The target is a bacterial protein containing a DUF4258 domain. The site bound in the models spans a helical stretch, several strands and the neighboring loops, and the binder is an antibody Fv. Both the structures and the changes in binding described here come from computer predictions, with nothing measured at the bench.

Target sequence: MDLEIYQKLCSKSKILWTQHCLQRMQERDISRADVKNGIATGEIIEDYPEDYPNPSCLIFGYNVNGQILHIVAGCDNINIYIITAYYPDTKKFEDDLKTRRKR

Starting binder: VH: EVQLVESGGGLVKPGGSLRLSCAASGFNIRYHYMHWVRQTPEKRLEWVATIERPIDDTYFPDSVKGRFTISRDNAKNSLYLQMNSLRAEDTAVYYCARAGFYDGWNISLAADVWGQGTTVTVSS VL: DIVMTQTPLSLSVTPGQPASISCKSSQRLVDDNGYTYLNWYLQKPGQSPQLLIYYASKRFSGVPDRFSGSGSGTDFTLKISRVEAEDVGVYYCMQDFNFPLTFGGGTKVEIK

This is the structural model for those sequences.
């Protein structure tokens, strides 16, 4: 995955918001602006190259208030689509909130 | 061939516990939403649990929240439902279902593959 | 929770004649992108449910074209243009707009 493609499409408002991602964002008090900032400030920390219909990835970034935000997004090179977004915790990730804990 | 096979149903007393298993074949469970759906003796369908990918977030209706747990083992390609504090109203046929297929960029949570079901009877 | 109401409860149809089943939701199932989150399933006698229609009107792969779905607000219809013997069973609508996911009560279709 090339983060620059995600950031370029995001800056051009080539973002598709699924109903399920919007429901998750509402429940978690995450705005569309928070997600856009997370992509703009972010880095890819996991790849899902076998994801269907397109490869997707997990982006580590920051919301508009500087809080760490995780974004799962796919890309078809025309649009990015947001699968989900959440505030990570240390139950599933190491203290850096970038490295997934082993089971 | 895409298949889901449930197991682990049986007779259990109220307050008891039971663990259902669902073995998947012909596809990789890690790339899909998975549901448990039950069918009551009155033939009503009730959604019971969902596990989504890739972060394995889980969702439950209020009727089972806190009593049921959904999980999967990607290495065994298997889905599980742990049912605790069982009640008579939990008596049903329990189906494992695959969901989360895309039509273009958008996802549907409709269940496109169903197992044959496993029967849970909660009775004194 | 979104309540799904199906009518009729049962339907007896002469073979080769059309059938129509209604499903009503307690709120709109359409998102800002125009997708409608309403699905139809058929459960034939002794079988597991099978998906017929998703997004209110799209036939799932392998479903005969005699099945059609319509609706975009809170009122949805499944039509069978010419009922065949293998169409016997219970039909369920389901919404996947929001959790909790909810089903209609079912409509039994039988041949008279």

Binder residues carry H: for the heavy chain or L: for the light chain, and target residues have no prefix. Numbering runs sequentially along each chain rather than following an antibody scheme. Each round edits the best design so far, called the reference, and is compared with it.

Round 1 changes P to L at position H:54, in CDR-H2, where the proline rests against target Y48 and V72. My read on this edit is a predicted gain in affinity, and it enters the reference. Leucine keeps Y48 but lets go of V72, while H:Y102 picks up Y81. The benefit may come from a branched hydrophobic side chain beside Y48, or from freeing the backbone of proline's ring.

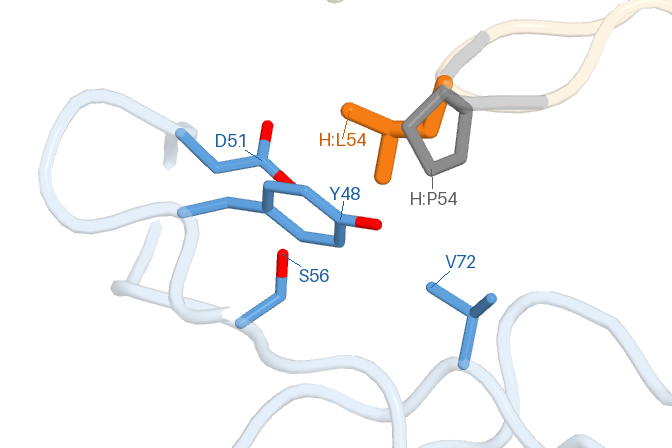
P to L at H:54 near Y48, D51, S56 and V72, with the old side chain gray, the new one orange and target residues blue. Dashes in these pictures mark polar contacts in a single prediction; the description keeps to bonds found in a majority of the models.

Round 2 changes D to E at position L:32, a CDR-L1 aspartate that only grazes target R32. Relative to the reference, predicted binding is essentially unchanged, so the aspartate stays. The longer glutamate forms a salt bridge with R32, but the attraction may only just repay the cost of shedding water and fixing a flexible side chain.

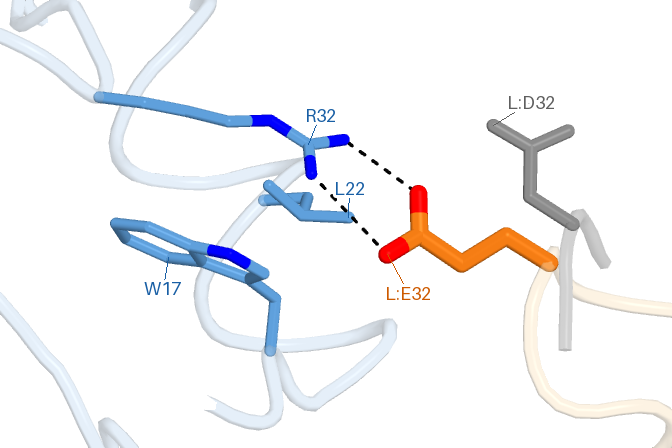
D to E at L:32, with target W17, L22 and R32.

Round 3 changes D to I at position H:56, where CDR-H2 brushes target K92. The edit is a predicted loss for binding and is dropped. Isoleucine makes only glancing contact with K92 and R100. A hydrophobic group probably suits these positive neighbors less well than an acid does, and new hydrogen bonds from H:Y31 and H:Y102 do not make up the difference.

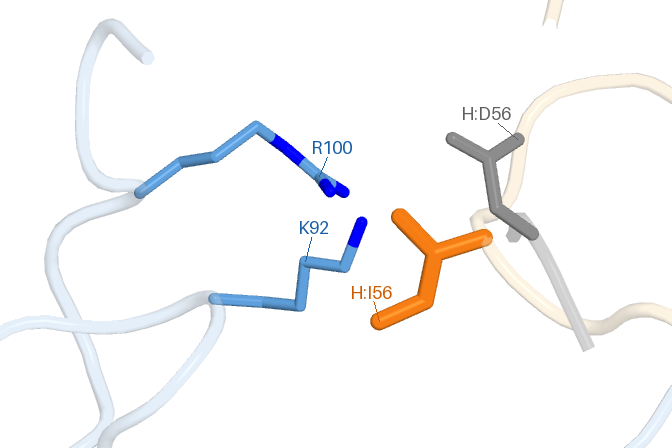
D to I at H:56, with target K92 and R100.

Round 4 changes R to K at position H:53, whose arginine forms a salt bridge from CDR-H2 to target D51. For this variant, modelled binding improves, and it becomes the reference. Lysine makes the same salt bridge, so the contacts do not explain the gain. Its smaller charged tip may simply fit better.

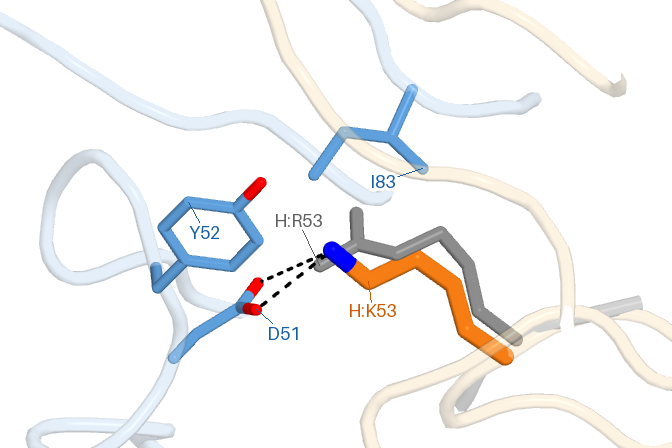
R to K at H:53, with target D51, Y52 and I83.

Round 5 pairs G to T at position H:100, in CDR-H3, with N to G at position L:98, in CDR-L3. The original glycine has no lasting target contact, while the asparagine hydrogen-bonds to Q19 and lies against Q23. With both edits the binder is predicted to bind about as well as before, and neither is kept. The threonine skims Y52, and the new glycine loses Q19 and scarcely reaches Q23. H:F101 meets Y52 as H:Y102 leaves Y52 and P53, so gains and losses may cancel.

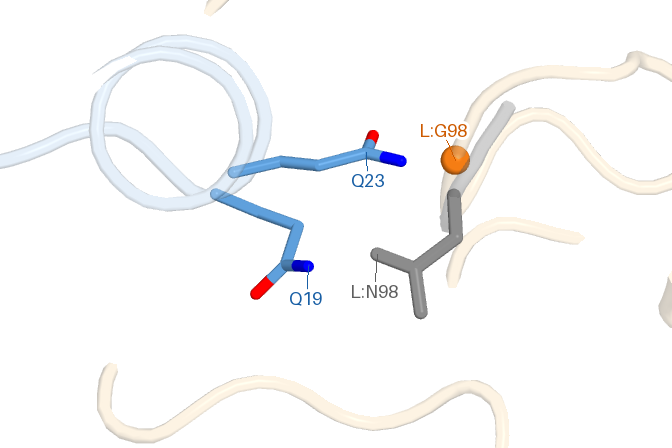
N to G at L:98, with target Q19 and Q23.

Round 6 changes L to I at position H:54, where leucine leans on target Y48. Under this edit, computed affinity holds steady, and leucine stays. Isoleucine also contacts Y48, with some reshuffling elsewhere, which suggests that either branching pattern serves here.

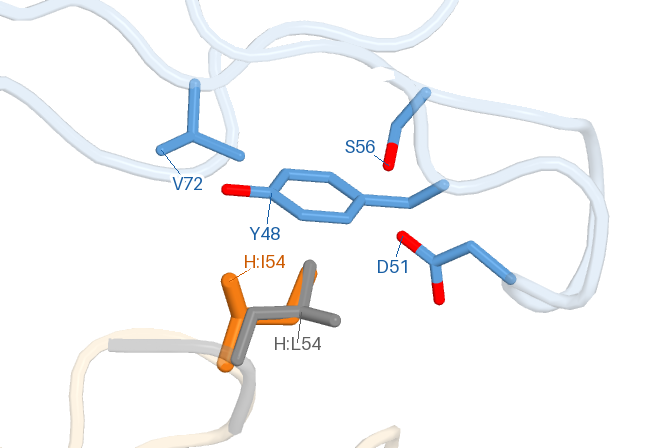
L to I at H:54, with target Y48, D51, S56 and V72.

Round 7 tries D to E at position L:32 on the current reference, in which the aspartate has no stable target partner. I read the prediction as no real difference, and the reference stands. The salt bridge to R32 forms again, perhaps offset by the loss of a backbone hydrogen bond from L:F97 to Q19.

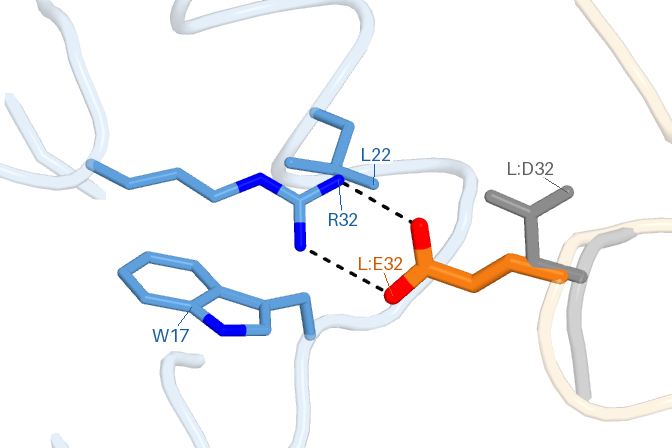
D to E at L:32, beside target W17, L22 and R32.

Round 8 changes L to N at position H:109, a CDR-H3 leucine lying against target H20. Compared with the reference, predicted binding deteriorates sharply, so leucine remains. Asparagine still touches H20, but H:W105 comes away from L16 and T18, and H:I55 from Y86. A polar amide is probably a poor substitute for leucine's hydrophobic surface against the histidine ring, and the disturbance appears to spread across the interface.

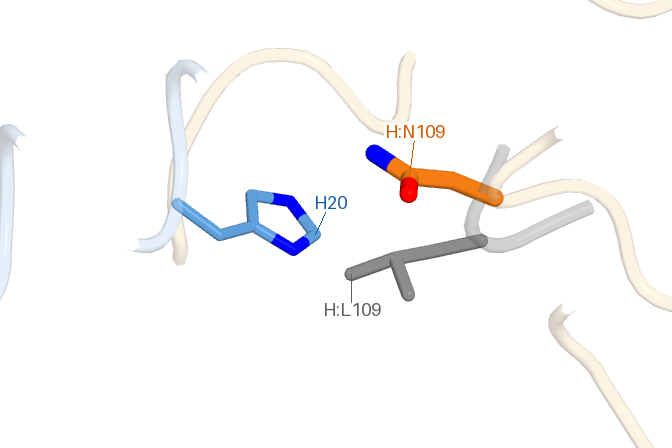
L to N at H:109 beside target H20, with the old binder overlaid on the new pose.

Round 9 changes I to W at position H:55, where CDR-H2 contacts target Y86. This is a loss for modelled binding, and it is set aside. Tryptophan trades Y86 for Y48, V72, I83 and T84. It touches more of the target, but the bulky ring may sit awkwardly against these strands.

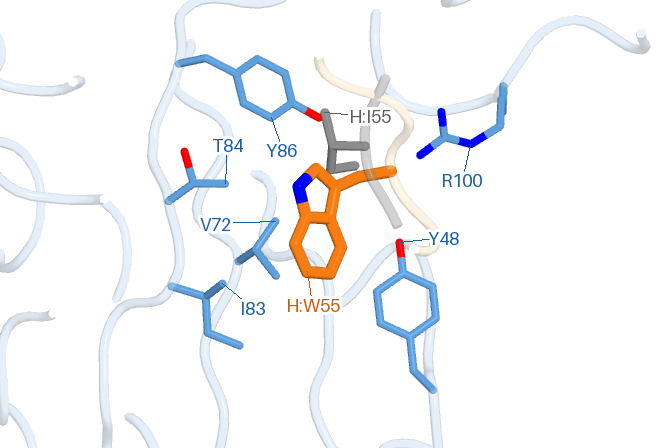
I to W at H:55, with target Y48, V72, I83, T84, Y86 and R100.

Round 10 combines Y to W at position H:102 with V to L at position L:30. The CDR-H3 tyrosine rests on Y52, P53 and Y81, while the CDR-L1 valine makes no consistent target contact. For this variant, binding is expected to stay much the same, and neither edit is carried forward. Tryptophan keeps the tyrosine's partners, adding T18 and a backbone hydrogen bond to Y52, while the leucine stays off the target. H:W105 loses Y81, so contact may be mostly redistributed.

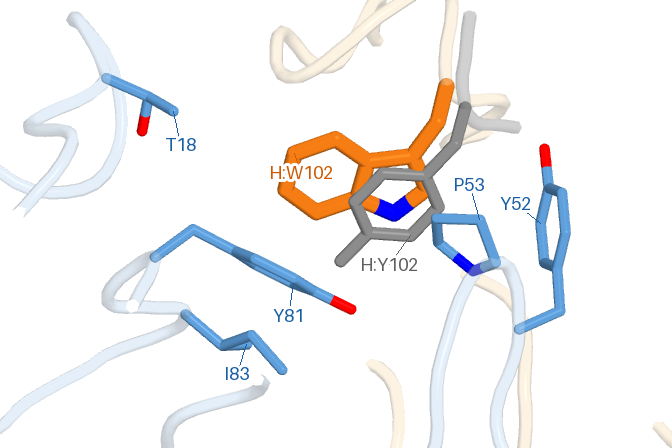
Y to W at H:102, with target T18, Y52, P53, Y81 and I83.

Round 11 changes K to H at position H:53 and F to P at position L:99. The lysine pairs with D51, and the CDR-L3 phenylalanine hydrogen-bonds to Q23 through its backbone. Together the edits are predicted to make binding far worse, and both are discarded. Histidine touches I83 without the salt bridge, and proline touches Q23 without the hydrogen bond. Histidine is mostly uncharged at neutral pH and proline has no backbone NH, so either could contribute.

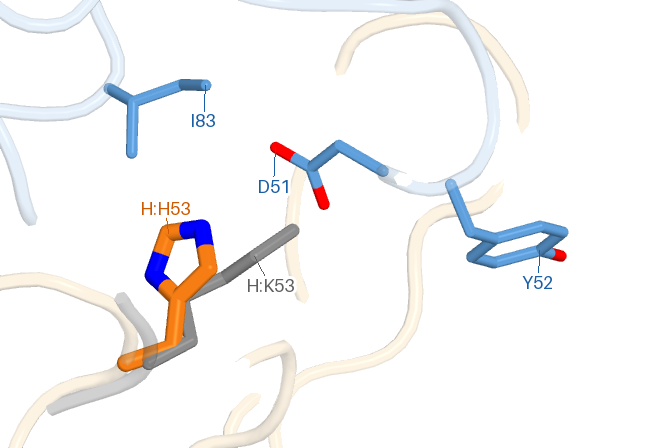
K to H at H:53, with target D51, Y52 and I83.

Round 12 joins D to E at position L:32 with D to S at position L:96. The first aspartate has no regular target contact, and the second, in CDR-L3, makes a backbone hydrogen bond to target H20. Under these edits, predicted affinity goes up, and both enter the reference. Glutamate bridges to R32, serine has no lasting target contact, and H:K53 gains I83. Since the glutamate alone is neutral, the gain seems to need the serine, by itself or in combination, though the contacts do not show why.

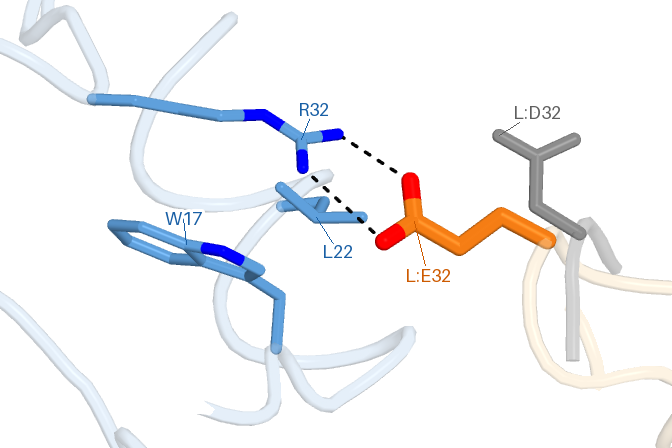
D to E at L:32, near target W17, L22 and R32.

Round 13 changes H to W at position H:32 and E to T at position L:32. The CDR-H1 histidine sits against Y52, and the glutamate pairs with R32. My reading is a predicted loss in affinity, so the reference stands. Tryptophan keeps Y52, but threonine loses R32, and hydrogen bonds from L:N98 to Q19 and L:F99 to Q23 disappear. A looser light-chain hold is a plausible cause, although the larger ring at H:32 could also matter.

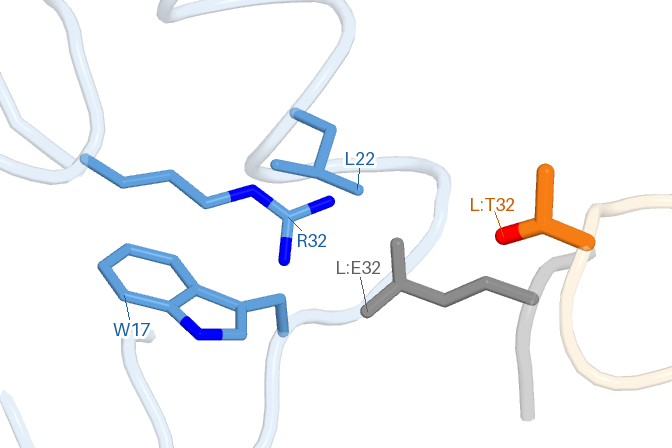
E to T at L:32, with target W17, L22 and R32.

Round 14 changes K to R at position H:53 and E to D at position L:32. The lysine bridges to D51, touches I83 and hydrogen-bonds to the Y52 backbone, while the glutamate bridges to R32. Against the reference, computed binding deteriorates greatly, and neither edit is kept. Arginine retains D51 and I83 but loses the Y52 bond, and the shorter aspartate hardly reaches R32. The charges are unchanged, which points to side-chain length and shape, though each edit's share is unknown.

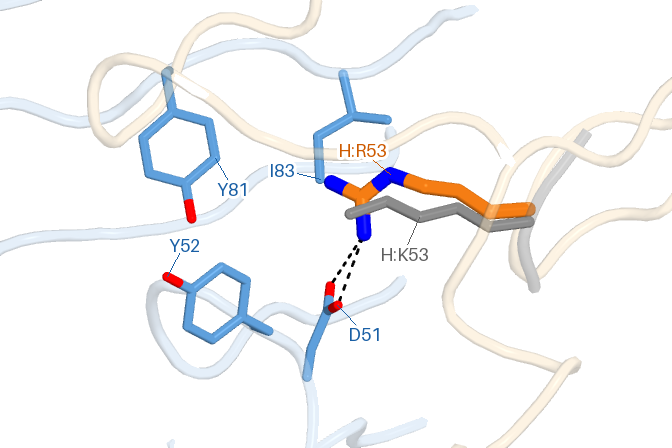
K to R at H:53, with target D51, Y52, Y81 and I83.

Round 15 changes F to V at position H:101, a CDR-H3 residue with no persistent target contact. The edit is a predicted gain for binding and joins the reference. Valine also stays off the target, but H:Y33 gains a hydrogen bond to H20, H:K53 settles against D51 and H:D56 forms a salt bridge with K92, while H:I55 leaves Y86. The effect is probably indirect, with the smaller side chain letting neighboring loops seat better.

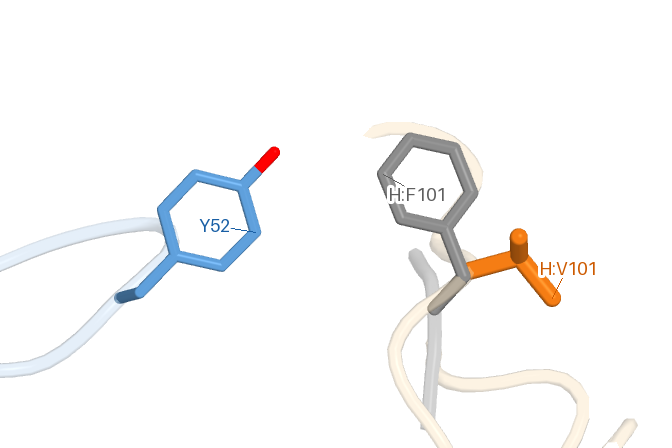
F to V at H:101, with target Y52.

Round 16 changes Y to W at position H:59, where CDR-H2 lies against target R24. For this variant, predicted binding remains about the same, so tyrosine stays. Tryptophan spreads over Q23, R24 and E27, but the salt bridge between H:D56 and K92 is lost, possibly cancelling any benefit.

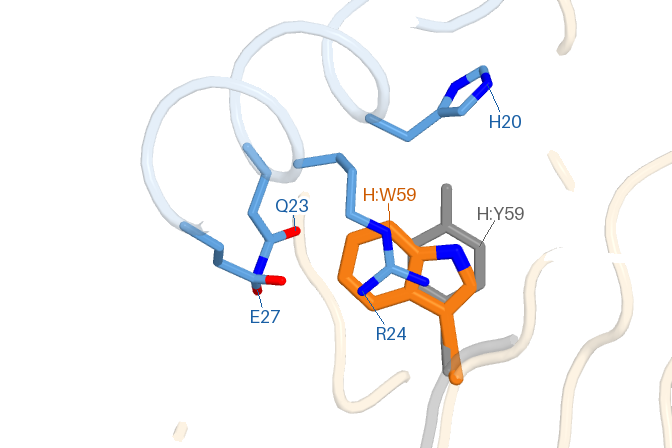
Y to W at H:59, with target H20, Q23, R24 and E27.

The best design overall is the reference from round 15, which is predicted to bind far better than the start, with a confidently modelled interface. It carries R to K at H:53, P to L at H:54, F to V at H:101, D to E at L:32 and D to S at L:96.

Final binder: VH: EVQLVESGGGLVKPGGSLRLSCAASGFNIRYHYMHWVRQTPEKRLEWVATIEKLIDDTYFPDSVKGRFTISRDNAKNSLYLQMNSLRAEDTAVYYCARAGVYDGWNISLAADVWGQGTTVTVSS VL: DIVMTQTPLSLSVTPGQPASISCKSSQRLVDENGYTYLNWYLQKPGQSPQLLIYYASKRFSGVPDRFSGSGSGTDFTLKISRVEAEDVGVYYCMQSFNFPLTFGGGTKVEIK

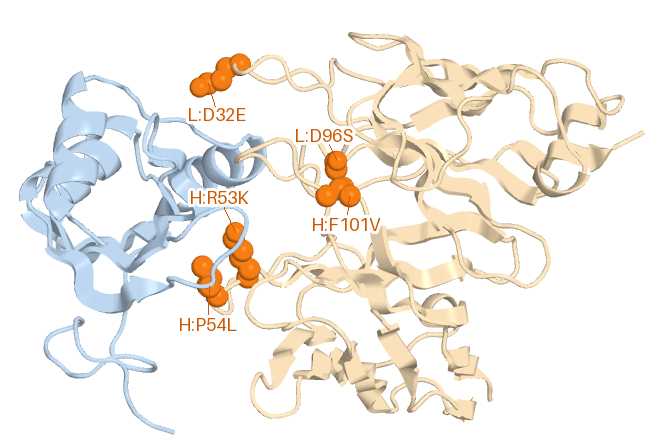
The final complex, with the target pale blue, the binder pale orange and side chains that differ from the start as orange spheres.

Against this target, the predictions favor complementary charges with the right reach: lysine at H:53 for D51 and the Y52 backbone, aspartate at H:56 near K92, and glutamate at L:32 for R32, accompanied by serine at L:96. Between these, they favor medium-sized hydrophobic side chains: leucine at H:109 on target H20, leucine or isoleucine at H:54 on Y48, and isoleucine at H:55 against the strands. An aromatic ring at H:102 covers Y52 and P53, with valine preferred to phenylalanine next door at H:101.

Several unedited residues also carry the modelled interface, though their importance is untested. H:W105 covers L16, W17, T18 and Y81, H:D57 pairs with R24 and R28, and H:Y31 and H:Y33 hydrogen-bond to target E50 and H20, respectively.

The predictions argue against a polar amide at H:109, a bulky ring at H:55 and a hydrophobic replacement for the acid at H:56. Replacing H:K53 or L:E32 also fares poorly, though only paired edits test this. Extra contact alone is an unreliable guide, since none of the variants that add a tryptophan improves predicted binding.